Mutating a minibinder against a SpoOB alpha-helical domain

The target, a SpoOB alpha-helical domain-containing protein from Syntrophomonadaceae: MEAKHSMEILRRVRHDFANHLQVVSGYLELGRCQQVKEYIAEIVKDMAEEKKIFEAGLSAKEALYFFEKTLTARELGIILRYKDLEVNSLDLAKLNHKLDEVLNELSDQLKGREEEPVVYLSVHNNEEEITMLFSCTMLAQSLVRISIKE

The starting binder, 64 residues long: MFLFFAINLIRLLIKSGGFTRKELREILEQMEEYFSEPEADVLEEKFEAFLDEVDDDDDDDDDE

Folding the sequences together gives this model.
């Protein structure tokens, strides 16, 4: 199961790269070189945010989980970035139920926007609970706190 | 981070003819920050190879 899941993540990543190349090719065909440079700068920023996940001292399973959630959020029209990942022995199953619910709710609230909203997430845990802090400057509710008992 | 993506992106930019060598170098350096040293060396090698291909192709008005 874990290997099959990892292969699905890699397929989604390769699809995203293909899309990026198609967008750049389209801008180039239109002679829009400034838009190409701006688009590449956003790709590079995404790469920097991805690197933070893999440098956060997480287990491989945790890092892949948080990385996969950035792909899922993008499919929902949200750019998910992590502000802090300060976790130890995180119960991913419990987190996943709530995180998916929140991402779907945010997607519903943010439908119809021309720009993809950026949502920052901090995750902290201790022996008693998992705490998630969501912030998005494009919403009236700029900070959402959710706690999950462990 | 996938080196393959960066290589193909640089190829597209170089072959487009829409960027100066300075601009291409700046873009390359932005991407290299996120690669290991061996990966960056590969990307540099491909970058120079693609530039050589364009320079050779641009020499098509030999004594119009």
């Amino acid at each position: 199961m874990e290997a099959k899941h990892s292969m699905e993540i890699l397929r989604r990543v390769r699809h995203d790269f293909a899309n990026h190349l198609q967008v750049v090719s389209g801008y180039l065909e239109l002679g829009r070189c400034q838009q190409v440079k701006e688009y590449i700068a956003e790709i590079v920023k995404d790469m920097a945010e991805e690197k933070k996940i893999f440098e956060a001292g997480l287990s491989a399973k945790e890092a892949l989980y948080f990385f996969e959630k950035t792909l899922t959020a993008r499919e929902l029209g949200i750019i998910l970035r992590y502000k802090d990942l300060e976790v130890n022995s995180l119960d991913l199953a419990k987190l996943n139920h709530k995180l998916d619910e929140v991402l779907n709710e945010l997607s519903d609230q943010l439908k119809g926007r021309e720009e993809e909203p950026v949502v920052y997430l901090s995750v902290h845990n201790n022996e008693e609970e998992i705490t998630m802090l969501f912030s998005c400057t494009m919403l009236a509710q700029s900070l959402v706190r959710i706690s999950i008992k462990e | 981070m996938f080196l393959f993506f960066a290589i193909n992106l640089i190829r597209l930019l170089i072959k487009s003819g829409g960027f100066t060598r300075k601009e291409l170098r700046e873009i390359l350096e932005q991407m290299e920050e996120y690669f290991s040293e061996p990966e960056a060396d590969v990307l540099e090698e491909k970058f120079e190879a693609f530039l050589d291909e364009v320079d050779d192709d641009d020499d098509d008005d030999d004594d119009e």

The site is a largely nonpolar, helical surface of the target. The binder's first helix lies against target Phe17, Leu21, Val24, Leu28 and Ile40, and the following loop reaches target Cys33 and Val36. Its second helix runs past target Lys37, Val44 and Met47.

Every structure and every effect on binding described here is a computer prediction, not a measurement. Mutations always refer to the binder, and each variant is compared with the working design, the best one so far.

What does F2A/G18T/E23R do to the starting binder? Predicted affinity falls sharply. Binder Glu23 forms a salt bridge with target Lys37, and arginine puts a like charge there instead, a plausible source of repulsion. Ala2 only grazes target Phe17, where the original ring rested. In the binder's loop, Thr18 gains contact with target Leu28, but Phe19 loses it.

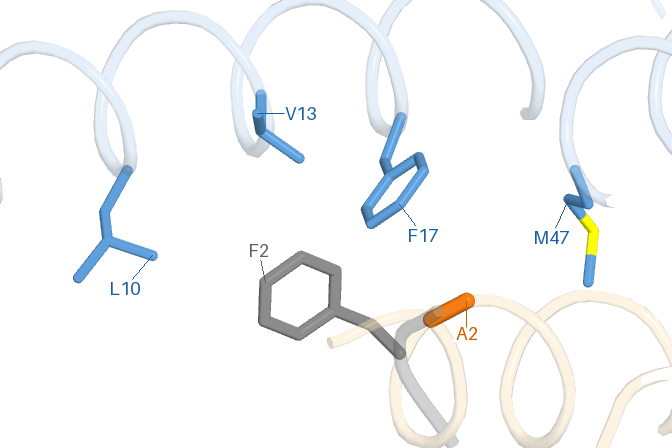
F2A near target Val13, Phe17 and Met47, with the old side chain in gray, the new one in orange and target residues in blue. These views use one predicted model apiece and draw its polar contacts as dashes; the text follows the consensus of the predictions, so the two can differ.

How does F2Y/L13Y/E23W fare? It ranks far worse, and the model cannot place it reliably on the target. Tryptophan cannot replace binder Glu23's salt bridge, and tyrosine may be too large where binder Leu13 meets target Ile40. Without a dependable structure, these remain guesses.

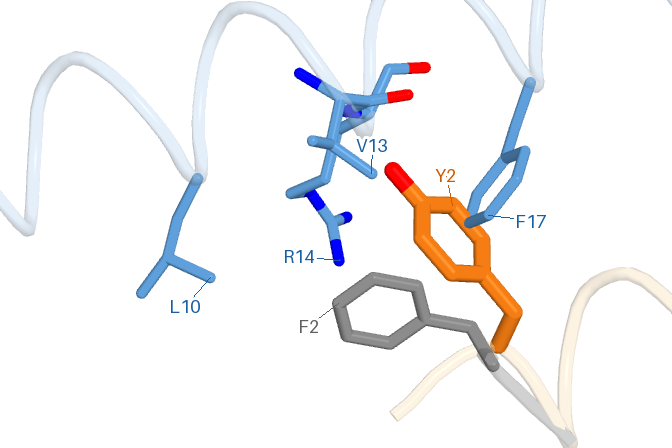
F2Y overlaid on the working design's pose, near target Leu10, Val13, Arg14 and Phe17.

What happens with F2W/F5S/L13V? The predicted effect is negative. Binder Trp2 finds new contacts around target Met47 and a hydrogen bond to target Glu50. However, binder Phe5 covers target Phe17, His20, Leu21 and Ile43, while serine keeps only Phe17, and the shorter Val13 hardly reaches target Ile40. The lost nonpolar packing probably outweighs the gains.

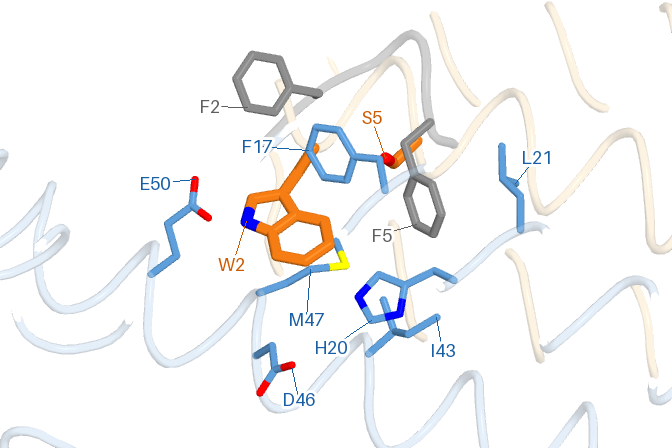
F2W and F5S with target Phe17, His20, Leu21, Ile43, Met47 and Glu50.

What about L12F/E23D/Y34F? Predicted affinity drops steeply, and the binding geometry becomes uncertain. The mutations enlarge the side chain against target Leu28, shorten the acid paired with target Lys37, and remove a hydroxyl from the ring beside target Val44 and Met47. Each looks conservative, and the cause cannot be singled out.

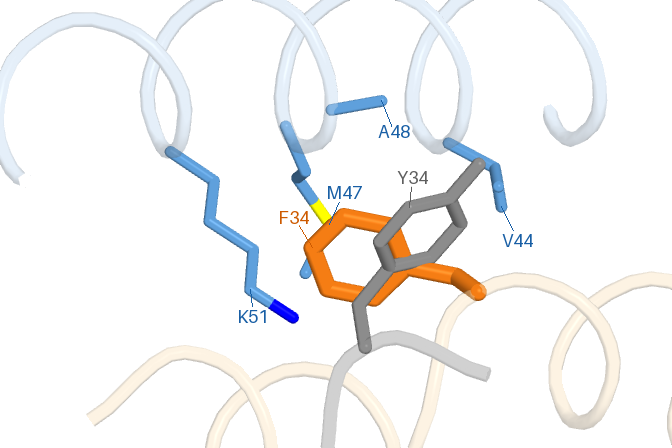
Y34F beside target Val44, Met47, Ala48 and Lys51.

Where does F2R/P38E/E64N rank? It comes out about level, so the working design stays. Binder Arg2 still lies against target Phe17, and adds contact with Met47 and a salt bridge to Glu50. Binder positions 38 and 64 have no steady target contact before or after. This suggests that position 2 does not need a ring.

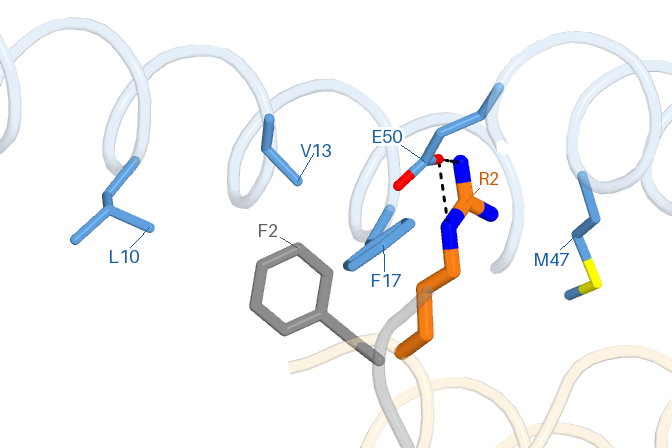
F2R with target Phe17, Met47 and Glu50.

What is the effect of F2Q/L9E/Q30L? The predicted effect is strongly negative, with no trustworthy model of the complex. Binder Leu9 sits among target Leu21, Val24 and Ile40, and burying a charged glutamate in such a pocket is usually costly. That makes L9E the likeliest cause, though the changes facing target Phe17 and Val44 may contribute.

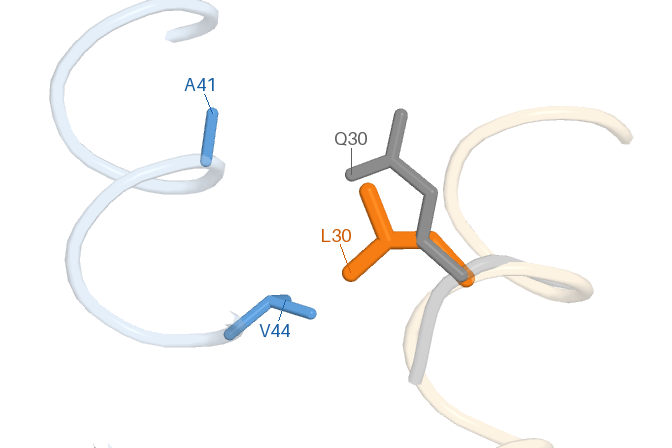
Q30L superimposed on the working design's pose, beside target Ala41 and Val44.

How does the binder respond to L12S/F19Y/F35R? It ranks much worse, and its placement is unresolved. All three mutations add polarity at nonpolar contacts. Binder Leu12 rests on target Leu28, Phe35 on target Met47, and Phe19 among target Leu28, Cys33, Val36 and Lys37. Polar groups may be poorly accommodated at any of these.

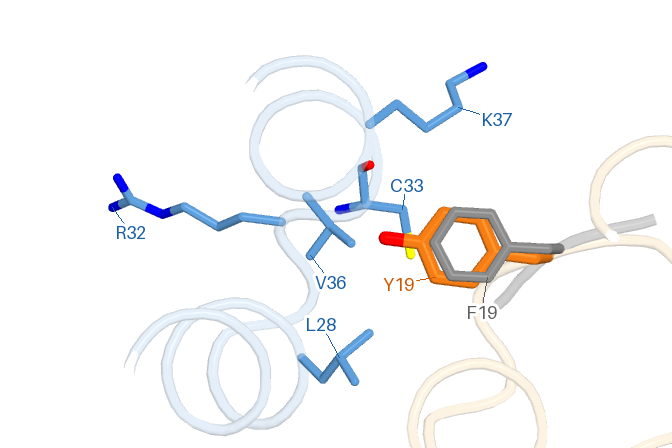
F19Y laid onto the working design's pose, among target Leu28, Cys33, Val36 and Lys37.

What comes of M1V/F2Y/L9I? Predicted affinity falls. Binder Val1 gains contact with target Phe17, Tyr2 hydrogen-bonds to target Glu50, and Ile9 touches the same target residues as leucine did. These contacts do not explain the decline. Isoleucine, which branches nearer the backbone, may simply fit less well.

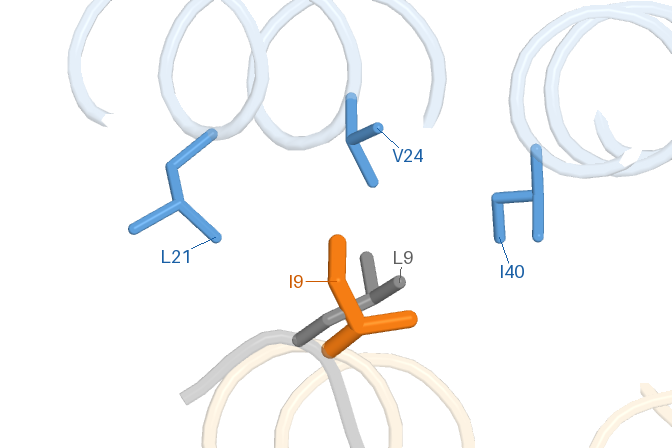
L9I among target Leu21, Val24 and Ile40.

What does F2W/N8D/L9K bring? The variant ranks far worse and has no reliable docked position. Lysine brings a positive charge to the nonpolar pocket around binder position 9, and Asp8 brings a negative one beside target Leu21. Trp2 was compatible with a defined complex earlier, so the new charges are the stronger suspects.

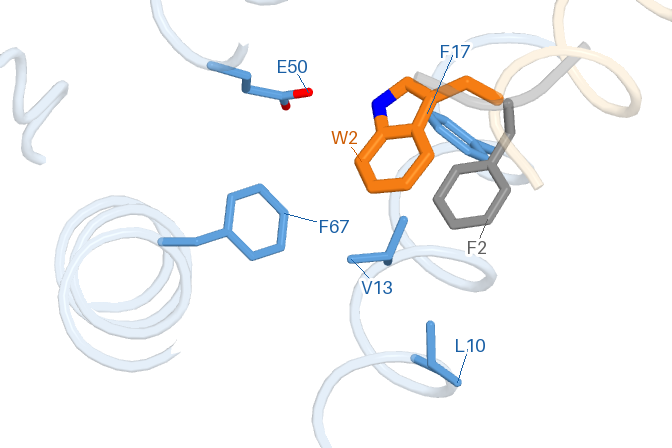
F2W overlaid on the working design's pose, near target Val13, Phe17 and Glu50.

And N8Y/L9I/L13K? The predicted effect is large and negative, again without a dependable structure. Ile9 kept its contacts in an earlier variant, which points toward the other mutations. Binder Lys13 would put a charge against target Ile40, and Tyr8 could crowd target Leu21.

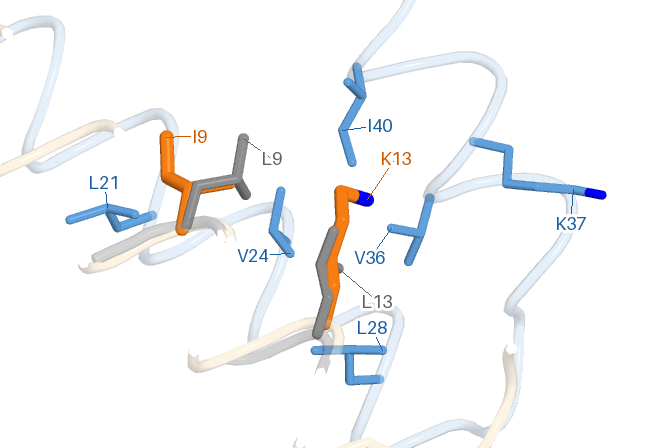
L9I and L13K superimposed on the working design's pose, near target Leu21, Val24, Lys37 and Ile40.

How does F2L/F5H/E23S compare? It ranks worse. Binder Leu2 makes no steady contact, and Ser23 gives up the salt bridge to target Lys37. His5, like serine before it, keeps only target Phe17. A smaller, more polar ring apparently cannot stand in for phenylalanine, although the other losses may matter too.

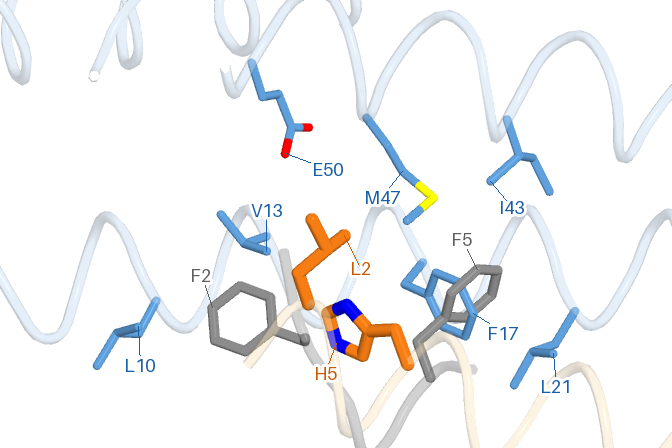
F5H and F2L with target Phe17, Leu21, Ile43 and Met47.

What follows from F5Y/L9P/Y34F? Predicted affinity falls a long way, and no clear binding mode emerges. Proline at binder position 9 lacks a backbone NH and probably distorts the first helix at its central contact. Tyr5 also adds a hydroxyl to a mostly nonpolar patch, and the part played by Phe34 is unknown.

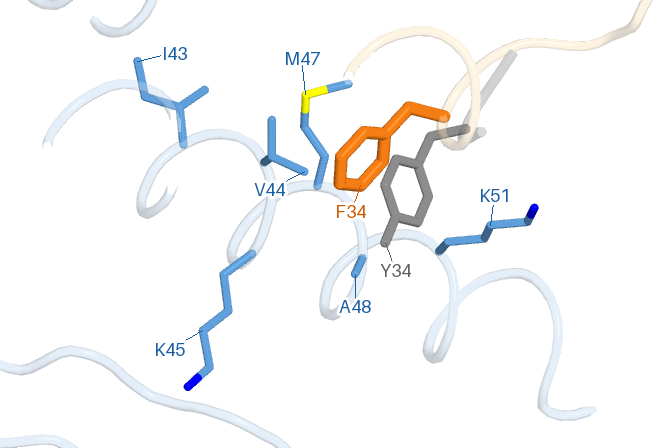
Y34F laid onto the working design's pose, near target Val44, Met47 and Ala48.

What does G18R/Y34V/E37P do? Predicted affinity rises, and this variant becomes the working design. Binder Gly18 only brushed target Cys33, whereas arginine lies along target Leu28, Gly31 and Cys33 and hydrogen-bonds to the Leu28 backbone. Val34 gives up target Val44 but keeps Met47 and Ala48, while Pro37 has no steady target contact. Binder Glu23 also settles against target Lys37, and Gln30 reaches target Ala41. The arginine is an appealing explanation, but it is not tested alone.

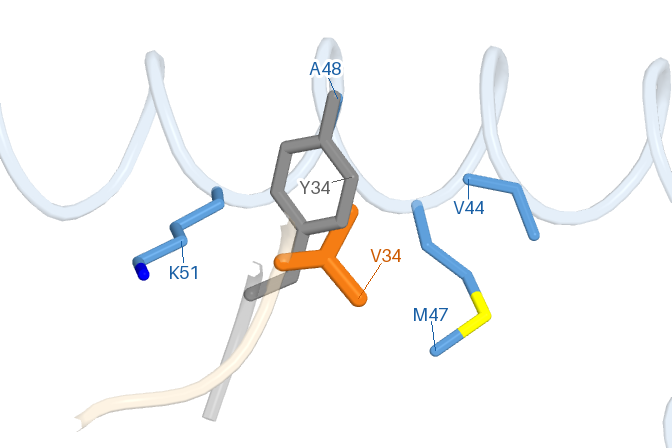
Y34V beside target Val44, Met47, Ala48 and Lys51.

How does L12A/R18L/M31W fare on this new background? It ranks worse. Binder Leu12 spans target Val24, Ser25 and Leu28, while alanine scarcely reaches Leu28. Leu18 keeps some packing, but its side chain cannot form the hydrogen bond. Trp31 adds broad contact with target Ile40, Ile43, Val44 and Met47, which seemingly fails to make up for those losses.

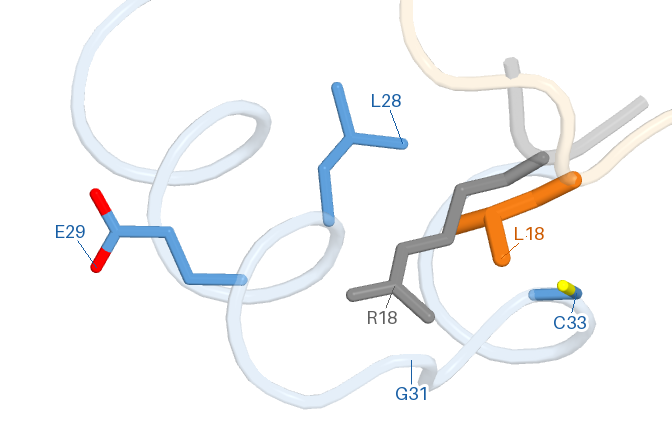
R18L near target Leu28, Glu29, Gly31 and Cys33.

What happens with F2A/I27F/F35I? The predicted effect is positive, and all three mutations join the working design. Binder Phe27 keeps isoleucine's contact with target Ile40 and extends to Lys37, whose long carbon chain can support a ring. Ala2 and Ile35 touch the target only lightly. Binder Met31 now meets target Met47, Asn8 meets target Leu21, and Glu33 forms a backbone hydrogen bond with target Lys51, though Gln30 leaves target Ala41. Trimming two rings may let the helices settle differently. F2A was also in the first variant, so it probably was not the main problem there.

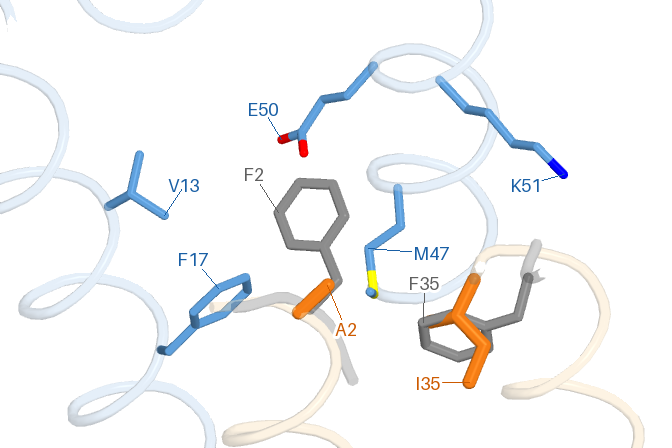
F2A and F35I with target Phe17, Met47 and Lys51.

What is the effect of S16F/Q30F/M31V? Predicted affinity falls sharply. Binder Phe16 keeps target Leu28 and adds Glu29, Phe30 stays on target Val44, and Val34 gains Val44 too. But Val31 loses methionine's contact with target Met47, and binder Glu33's hydrogen bond to target Lys51 disappears. These losses may contribute, though they do not clearly account for so large a drop.

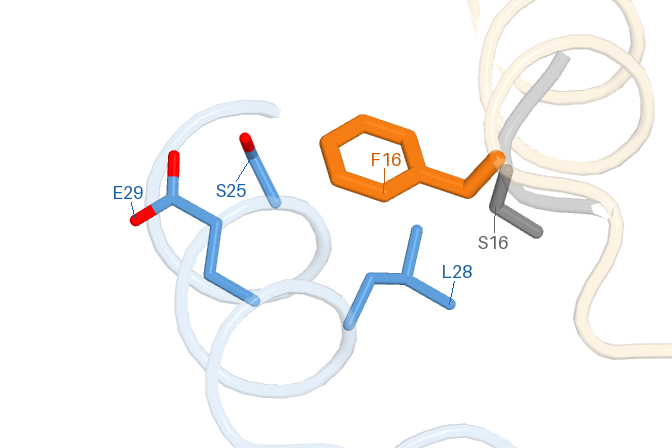
S16F beside target Ser25, Leu28 and Glu29.

The best design overall carries F2A/G18R/I27F/Y34V/F35I/E37P. It ranks far better than the starting binder, and its interface is predicted with confidence.

Its sequence: MALFFAINLIRLLIKSGRFTRKELREFLEQMEEVISPPEADVLEEKFEAFLDEVDDDDDDDDDE

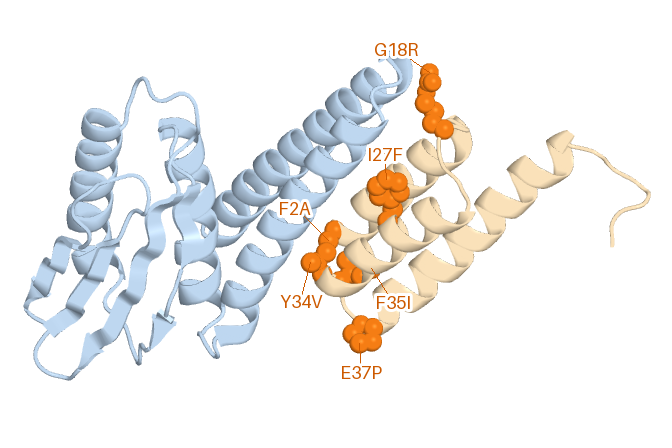
The final complex, with the target in pale blue, the binder in pale orange and side chains that differ from the start as orange spheres.

What does this target want from a binder? The predictions favor a nonpolar face on the first helix: phenylalanine at binder position 5 across target Phe17, Leu21 and Ile43, and leucines at 9, 12 and 13 against target Leu21, Val24, Leu28 and Ile40. In the loop, they favor binder Phe19 beside target Val36, and arginine at 18, which can both pack and donate a hydrogen bond. On the second helix, they favor binder Glu23 and Phe27 around target Lys37, with Met31 and a compact Val34 against target Met47. Binder position 2 appears tolerant, and its bonds to target Glu50 never accompany a predicted gain.

The predictions argue against charges or proline in the first helix's nonpolar face, smaller or more polar residues at binder positions 5 and 12, and a positive charge at 23. Extra bulk is no guarantee of a better ranking. Because every variant combines three mutations, these preferences for individual positions remain inferences.